# Side-chain replacements in an antibody Fv against an IS30-like HTH protein

The target is a transposase IS30-like HTH domain-containing protein from the Bacillus cereus group: MSYKIQKSQPFTISDLRKLEKKEKQTSRQRRITAVRMVMEGYTMVDVAAILGMHRQSVASYSKKVQRT

The starting binder is an antibody Fv: VH: EVQLVESGGGLVQPGGSLRLSCEASEITISDYLMNWVRQAPGKGLEWVSIIFPSGSTNYADSVKGRFTISRDNSKNTMYLQMNSLRAEDTAVYYCARFNGYNGFDFWGQGTLVTVSS VL: QSVLTQPPSVSAAPGQKVTISCSGSSSNIGINPVSWYQQLPGTAPKLLIYDNSDRASGIPDRFSGSKSGTSATLGITGLQTGDEADYYCGTYDDSSRRVVFGGGTKLTVL

Computed backbone of the complex, before any changes:
Amino acid sequence: MSYKIQKSQPFTISDLRKLEKKEKQTSRQRRITAVRMVMEGYTMVDVAAILGMHRQSVASYSKKVQRT
Amino acid sequence: EVQLVESGGGLVQPGGSLRLSCEASEITISDYLMNWVRQAPGKGLEWVSIIFPSGSTNYADSVKGRFTISRDNSKNTMYLQMNSLRAEDTAVYYCARFNGYNGFDFWGQGTLVTVSS
Amino acid sequence: QSVLTQPPSVSAAPGQKVTISCSGSSSNIGINPVSWYQQLPGTAPKLLIYDNSDRASGIPDRFSGSKSGTSATLGITGLQTGDEADYYCGTYDDSSRRVVFGGGTKLTVL
């Protein structure tokens, strides 16, 4: 089963929640979770504190997902 | 070494007010999820309130509208203003840092609040 | 009711093993790391396990943690009378934007 989503559509919050649940590698899961939280309106500084990651990493992950 | 020191507990009548303080050393509290956690006599831990690095706050339903969490970053101190106190607010109140993967890695000693007529 | 579910008590003889379960949901344990806390009588809680399975500094390897799906488990082997305490699980809950705890488990060493 492929997790690919067509490039013509940006990821939704629902898409990211599904990916979070299926991802087994902890660092990849936290990256997906970080982006989903930012999309839900958390500030990047709060997401970094909740997940124990650098704020710059949260910003970088968010930019990748928002590219359409 | 990181230390969190609570103060401001005491005996108060129902409907009264208290302000708790948590002074931190060795950490900058605005970098972390800072929390109040309470424990009524003989009961389990109950999360009360959080202040995020952004300054956003959240509260347990049992205290919403009565309690206000705040901080003064220049004093590296977190506060809990408790108004309209009730008997069920009687507890030891802990200041605790929530630090991502580390959970609540530092706790204060607690300060006792007794609400009794 | 606590958001995370723990058994109210467990017991075993010295030298034996116990496990303490912690059941949550996809908005908390399912996506966020679980921590475990020991509270000895008359003391503040102390971190035992963080990031699901990592021991805090000074915690012996007879304490272990794991997570599967929306549940977490604390394991204690080689039980000692000094292990009598209350044990709590905790994590961040994304849907309510707050920290959540289990109701606590009293461990008795008989």

Heavy- and light-chain residues carry the prefixes H: and L:, target residues have none, and numbering is sequential along each chain. Every structure and outcome here comes from computational prediction, not from measurement.

The site is mostly helical. Initially, the heavy chain covers nonpolar V45, A49, I50 and L51 and hydrogen-bonds to D46. The light chain meets loop residues E40 and Y42 and forms salt bridges with R30 and R36. Each variant is built from and compared with the reference, the best design so far.

## 1. H:G100Y/L:I31G/L:Y92I/L:R97I

This variant scores far below the starting design and has no reliable pose. In CDR-L3, isoleucines cannot supply the side-chain hydrogen bonds of L:Y92 to Y42 or L:R97 to the E40 backbone. Tyrosine also adds bulk where CDR-H3 meets A49. No single cause can be assigned.

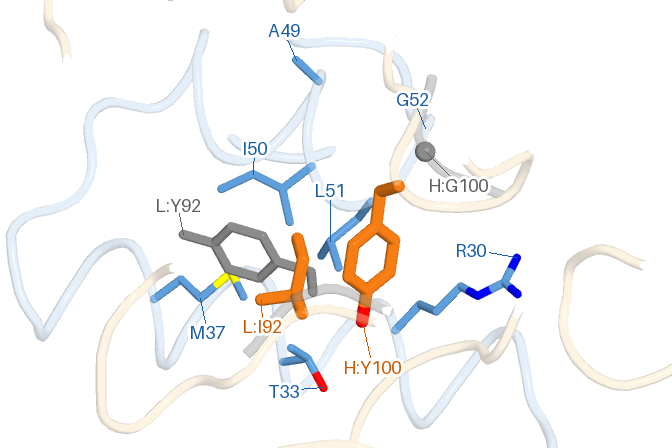
H:G100Y/L:Y92I overlaid on the earlier pose near M37, A49 and I50, with old side chains gray, new ones orange and target residues blue. Here and below, any dashes link polar atoms that lie close in one sampled model; the text goes by what most predictions agree on, which may be fewer bonds.

## 2. L:G30Y/L:R97F

The pair is inferior by the score. In CDR-L1, L:Y30 gains packing and a hydrogen bond to the backbone of K21. L:F97 still lies against Y42 but loses the bond to E40. The added contacts bring no net benefit, and either replacement could be responsible.

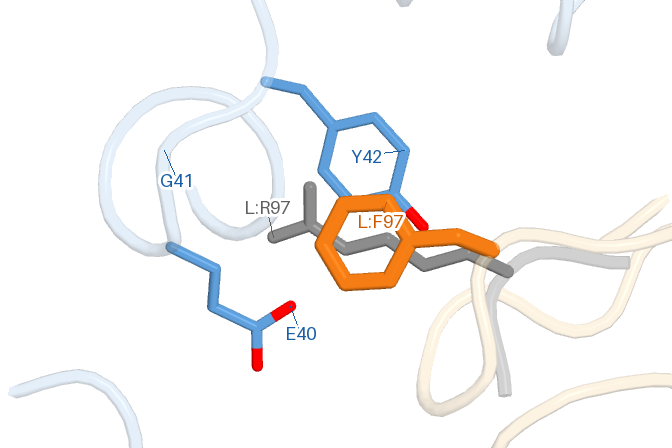
L:R97F beside E40, G41 and Y42.

## 3. L:P33W/L:R97L

These replacements score below the reference. The CDR-L1 tryptophan reaches L51, while L:L97 keeps Y42 contact without bonding to E40. H:G100 also loses its backbone bond to A49, suggesting that the bulky indole disturbs CDR-H3.

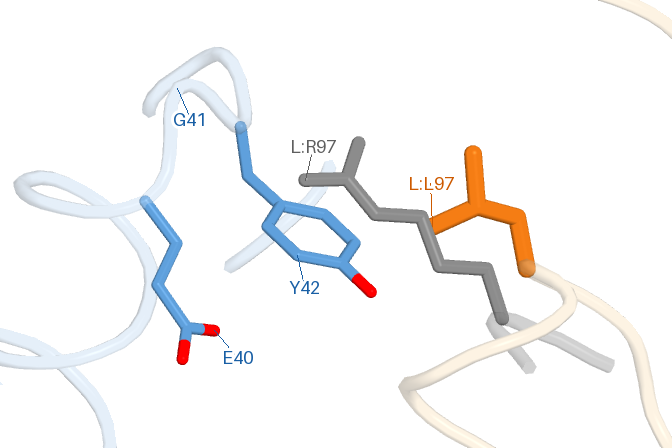
L:R97L beside E40, G41 and Y42.

## 4. H:L33P/L:G30T/L:D51G/L:Y92K

The variant falls far below the reference and cannot be placed with confidence. It replaces the CDR-H1 leucine covering A49 and I50, the CDR-L2 aspartate paired with R30, and the ring against M37, Y42 and I50. Proline may distort its loop, and lysine may suit that largely nonpolar patch poorly.

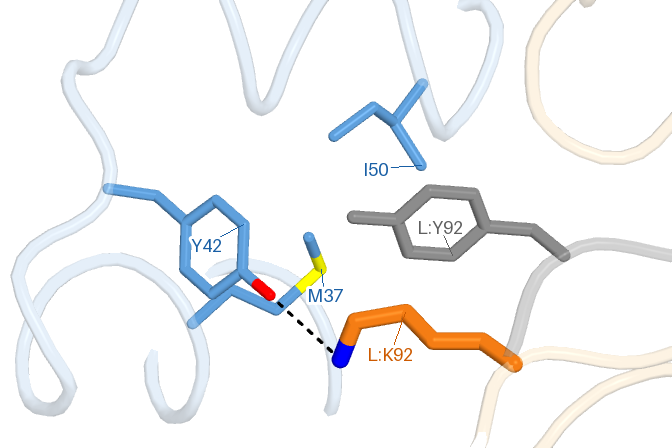
L:Y92K with M37, Y42 and I50.

## 5. H:G100L

This single replacement scores above the starting design and becomes the reference. In CDR-H3, glycine's backbone hydrogen bond with A49 gives way to one with I50, and leucine rests against I50 and L51. L:I31 gains contact with R17. The added nonpolar packing plausibly outweighs the loss of the L:D51–R30 salt bridge and of the H:Y101–G52 and L:Y92–I50 contacts.

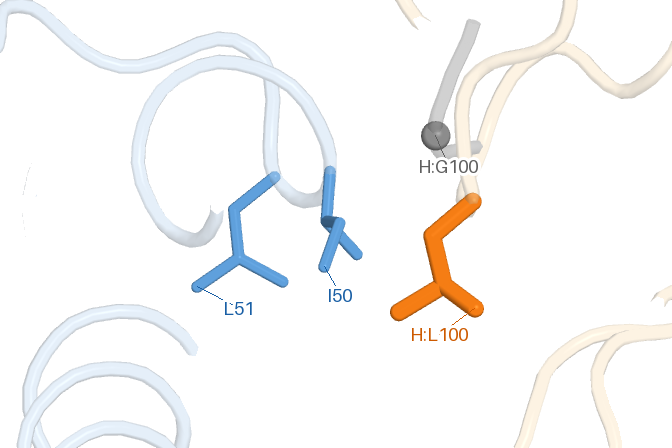
H:G100L near I50 and L51, with the old binder overlaid on the new pose.

## 6. H:Y101F/L:I31S

The pair scores level with the reference and is not kept. Phenylalanine preserves the CDR-H3 packing against R30 and L51, so the hydroxyl seems dispensable here. Serine gives up most contact with R17, while an unfavorable approach of L:D94 to E40 disappears.

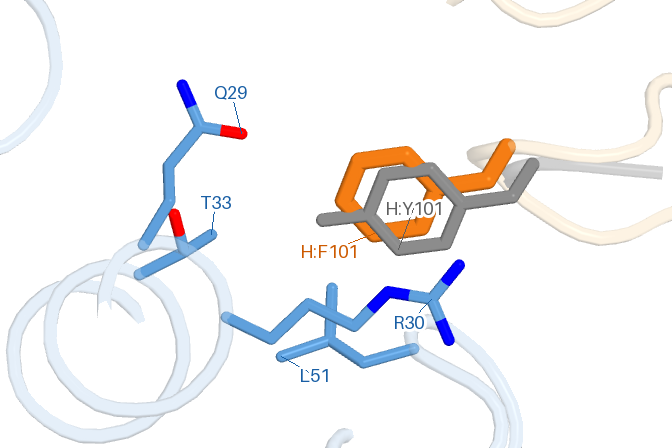
H:Y101F among Q29, R30, T33 and L51.

## 7. H:L100G/L:S53D

By the score, this variant is inferior. Glycine restores the earlier contacts, including the R30 salt bridge, but gives up leucine's packing against I50 and L51. Neither L:S53 nor L:D53 in CDR-L2 makes a lasting contact, so the reversal of variant 5 is the likelier cause.

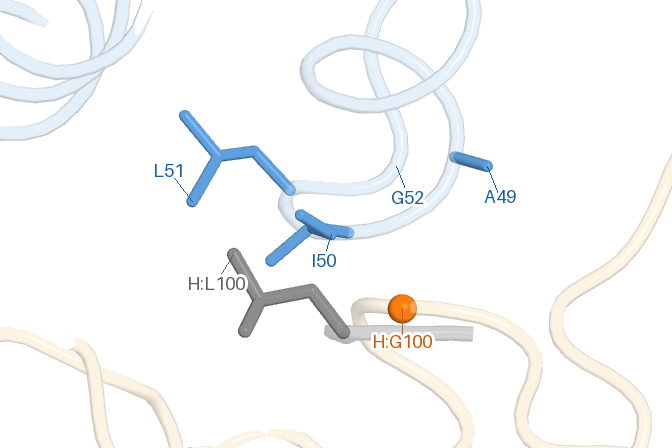
H:L100G near A49, I50 and L51, with the old binder overlaid on the new pose.

## 8. L:D94E/L:R97V

This CDR-L3 pair scores below the reference. The longer glutamate bridges to R17 as well as R36 but remains near the like charge of E40. Valine loses the E40 bond and only grazes Y42, and L:I31 stops packing against R17. Lost packing may outweigh the extra salt bridge.

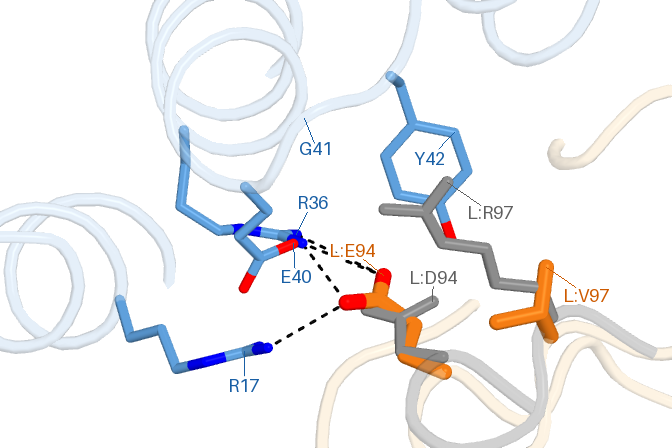
L:D94E/L:R97V with R17, R36, E40 and Y42.

## 9. L:I31A

The score is essentially unchanged, and the reference stays. Alanine gives up isoleucine's packing against R17. Meanwhile L:D94 loses both its R36 salt bridge and its proximity to E40, electrostatic changes that may offset each other.

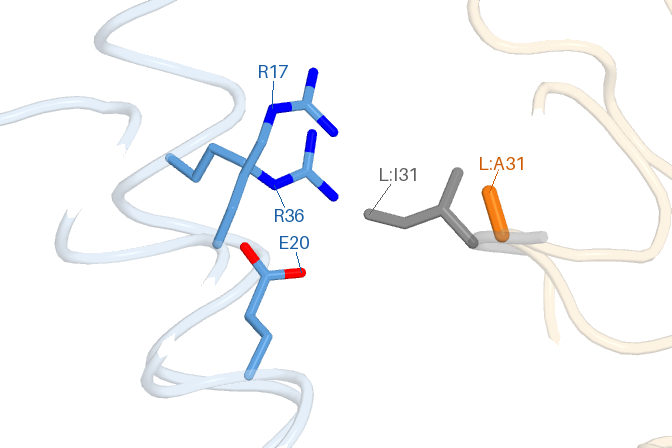
L:I31A near R17, E20 and R36.

## 10. H:S54N/H:Y101R/L:D51Y/L:R97K

The variant is far inferior by the score and yields no dependable pose. In the reference, H:S54 of CDR-H2 hydrogen-bonds to D46, and H:Y101 lies against R30 and L51. Asparagine may upset the former geometry and arginine may repel R30, though the light-chain replacements could also contribute.

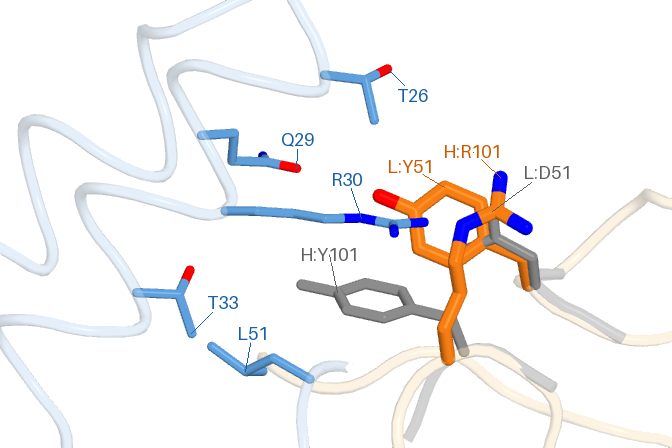
H:Y101R/L:D51Y overlaid on the earlier pose near Q29, R30 and L51.

## 11. H:Y32R/H:L33V/H:N99R/L:N32E

This set scores above the reference and is carried forward. In CDR-H1, H:V33 retains packing against A49 and I50, while H:R32 only brushes A49. In CDR-H3, H:R99 turns glancing contact into packing against I50. In CDR-L1, L:E32 forms a salt bridge with R17 where asparagine had no stable partner.

Elsewhere, H:F52 gains contact with Y42, H:F98 with I50 and H:Y101 with Q29, while H:L100 stops packing against I50. Both charge pairing and repacking may help, but their effects are not separated.

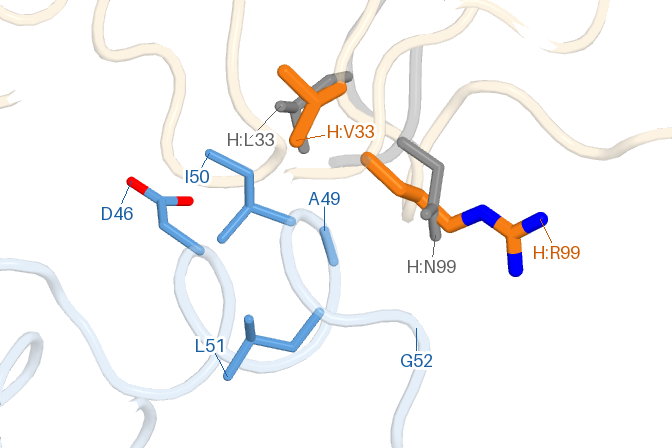
H:L33V/H:N99R with D46, A49, I50 and L51.

## 12. H:D31T

Threonine scores about the same as the reference and is not adopted. The CDR-H1 aspartate skims A49 and R55, and threonine skims only A49, consistent with a peripheral position.

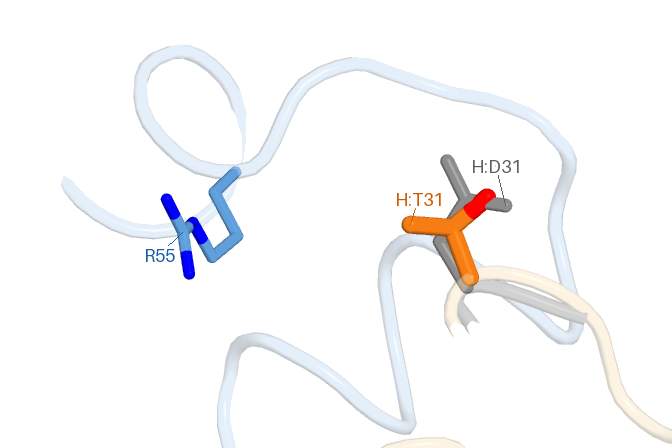
H:D31T near R55.

## 13. H:F98I/H:R99K/L:D51Y/L:R97Y

These replacements score far below the reference, leaving the pose uncertain. They alter two CDR-H3 side chains that lie against I50, the arginine beside Y42, and L:D51, which again pairs with R30 in this reference. Poorer coverage of I50 and loss of that charge pair are possible causes.

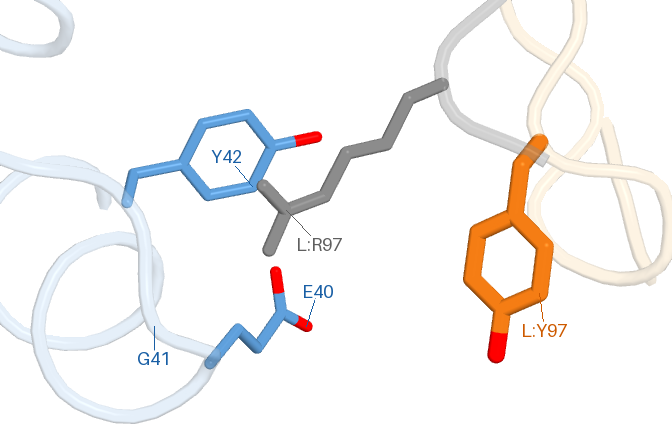
L:R97Y beside E40, G41 and Y42.

## 14. H:D31E/L:I31A

The pair is superior by the score and becomes the reference. H:E31 only grazes A49, while L:A31 keeps a backbone hydrogen bond to R17 but sheds isoleucine's packing. The contacts do not explain the gain. L:I31A alone is neutral in an earlier background, so neither replacement can take sole credit.

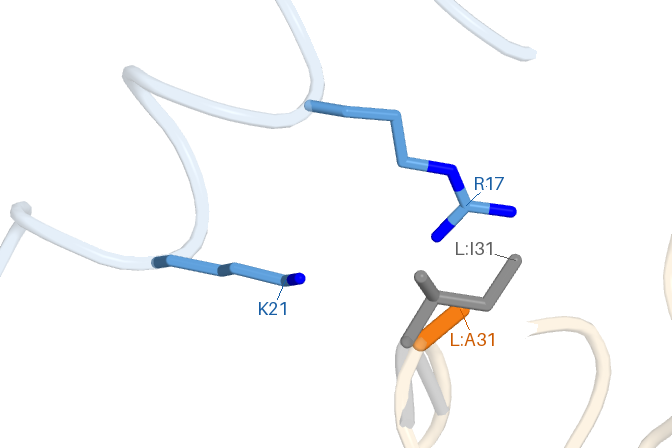
L:I31A near R17 and K21.

## 15. H:F98Y/L:G30A/L:Y92H/L:R97N

This variant scores below the reference. H:Y98 and L:H92 both lose packing against I50, and the histidine also loses the hydrogen bond to Y42. L:A30 gives up a backbone bond to K21, and L:D94 loses its bonds to R36 and Y42. L:N97 trades arginine's contacts for a hydrogen bond to Y42, apparently too little to compensate.

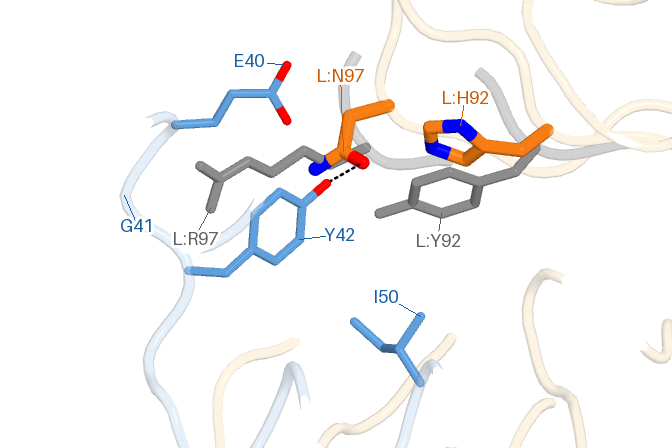
L:R97N/L:Y92H with E40, Y42 and I50.

## 16. L:R97Y

Tyrosine scores on a par with the reference and is not retained. It preserves packing against Y42 without bonding to E40. That bond therefore seems dispensable, and the drop in variant 13 probably involves the other replacements.

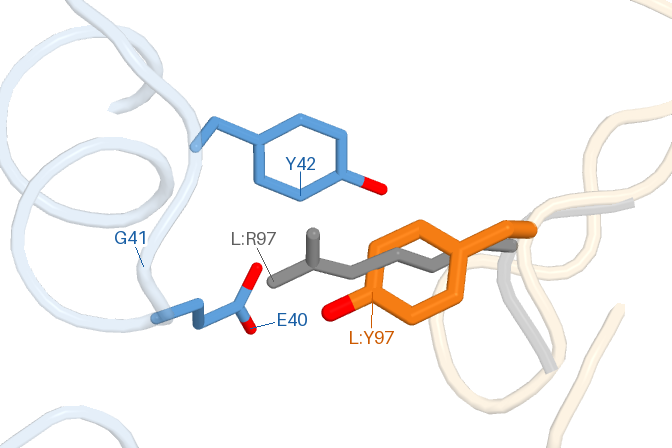
L:R97Y with E40, G41 and Y42.

## The resulting design and the target's preferences

Variant 14 is the best overall, scoring far above the start with a confidently predicted interface. It carries H:D31E/H:Y32R/H:L33V/H:N99R/H:G100L/L:I31A/L:N32E.

Final sequence: VH: EVQLVESGGGLVQPGGSLRLSCEASEITISERVMNWVRQAPGKGLEWVSIIFPSGSTNYADSVKGRFTISRDNSKNTMYLQMNSLRAEDTAVYYCARFRLYNGFDFWGQGTLVTVSS VL: QSVLTQPPSVSAAPGQKVTISCSGSSSNIGAEPVSWYQQLPGTAPKLLIYDNSDRASGIPDRFSGSKSGTSATLGITGLQTGDEADYYCGTYDDSSRRVVFGGGTKLTVL

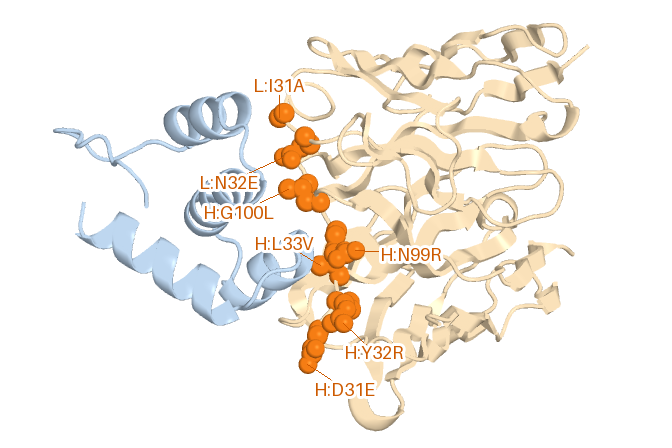
The final complex, with the target pale blue, the binder pale orange and side chains that differ from the start as orange spheres.

The predictions favor nonpolar coverage of A49, I50 and L51. H:L100 has the clearest individual support, and H:V33, H:F52, H:P53, H:F98, H:R99 and L:Y92 complete that surface. The ring of H:Y101 covers R30 and L51, with phenylalanine apparently tolerated. Beside Y42, either L:R97 or L:Y97 serves.

Around this core, the favored design places the small polar H:S54 at D46, acidic L:E32 at R17, and acidic L:D94 at R17 and R36. A small side chain suffices at L:A31, and an extra salt bridge does not guarantee better predicted binding.

The predictions most strongly disfavor combinations that exchange H:F98, H:Y101 or L:Y92 for a nonaromatic residue, often alongside loss of L:D51. They also disfavor the variants with bulky rings in place of L:G30 or L:P33. These cautions rest on grouped replacements, so the individual costs remain uncertain.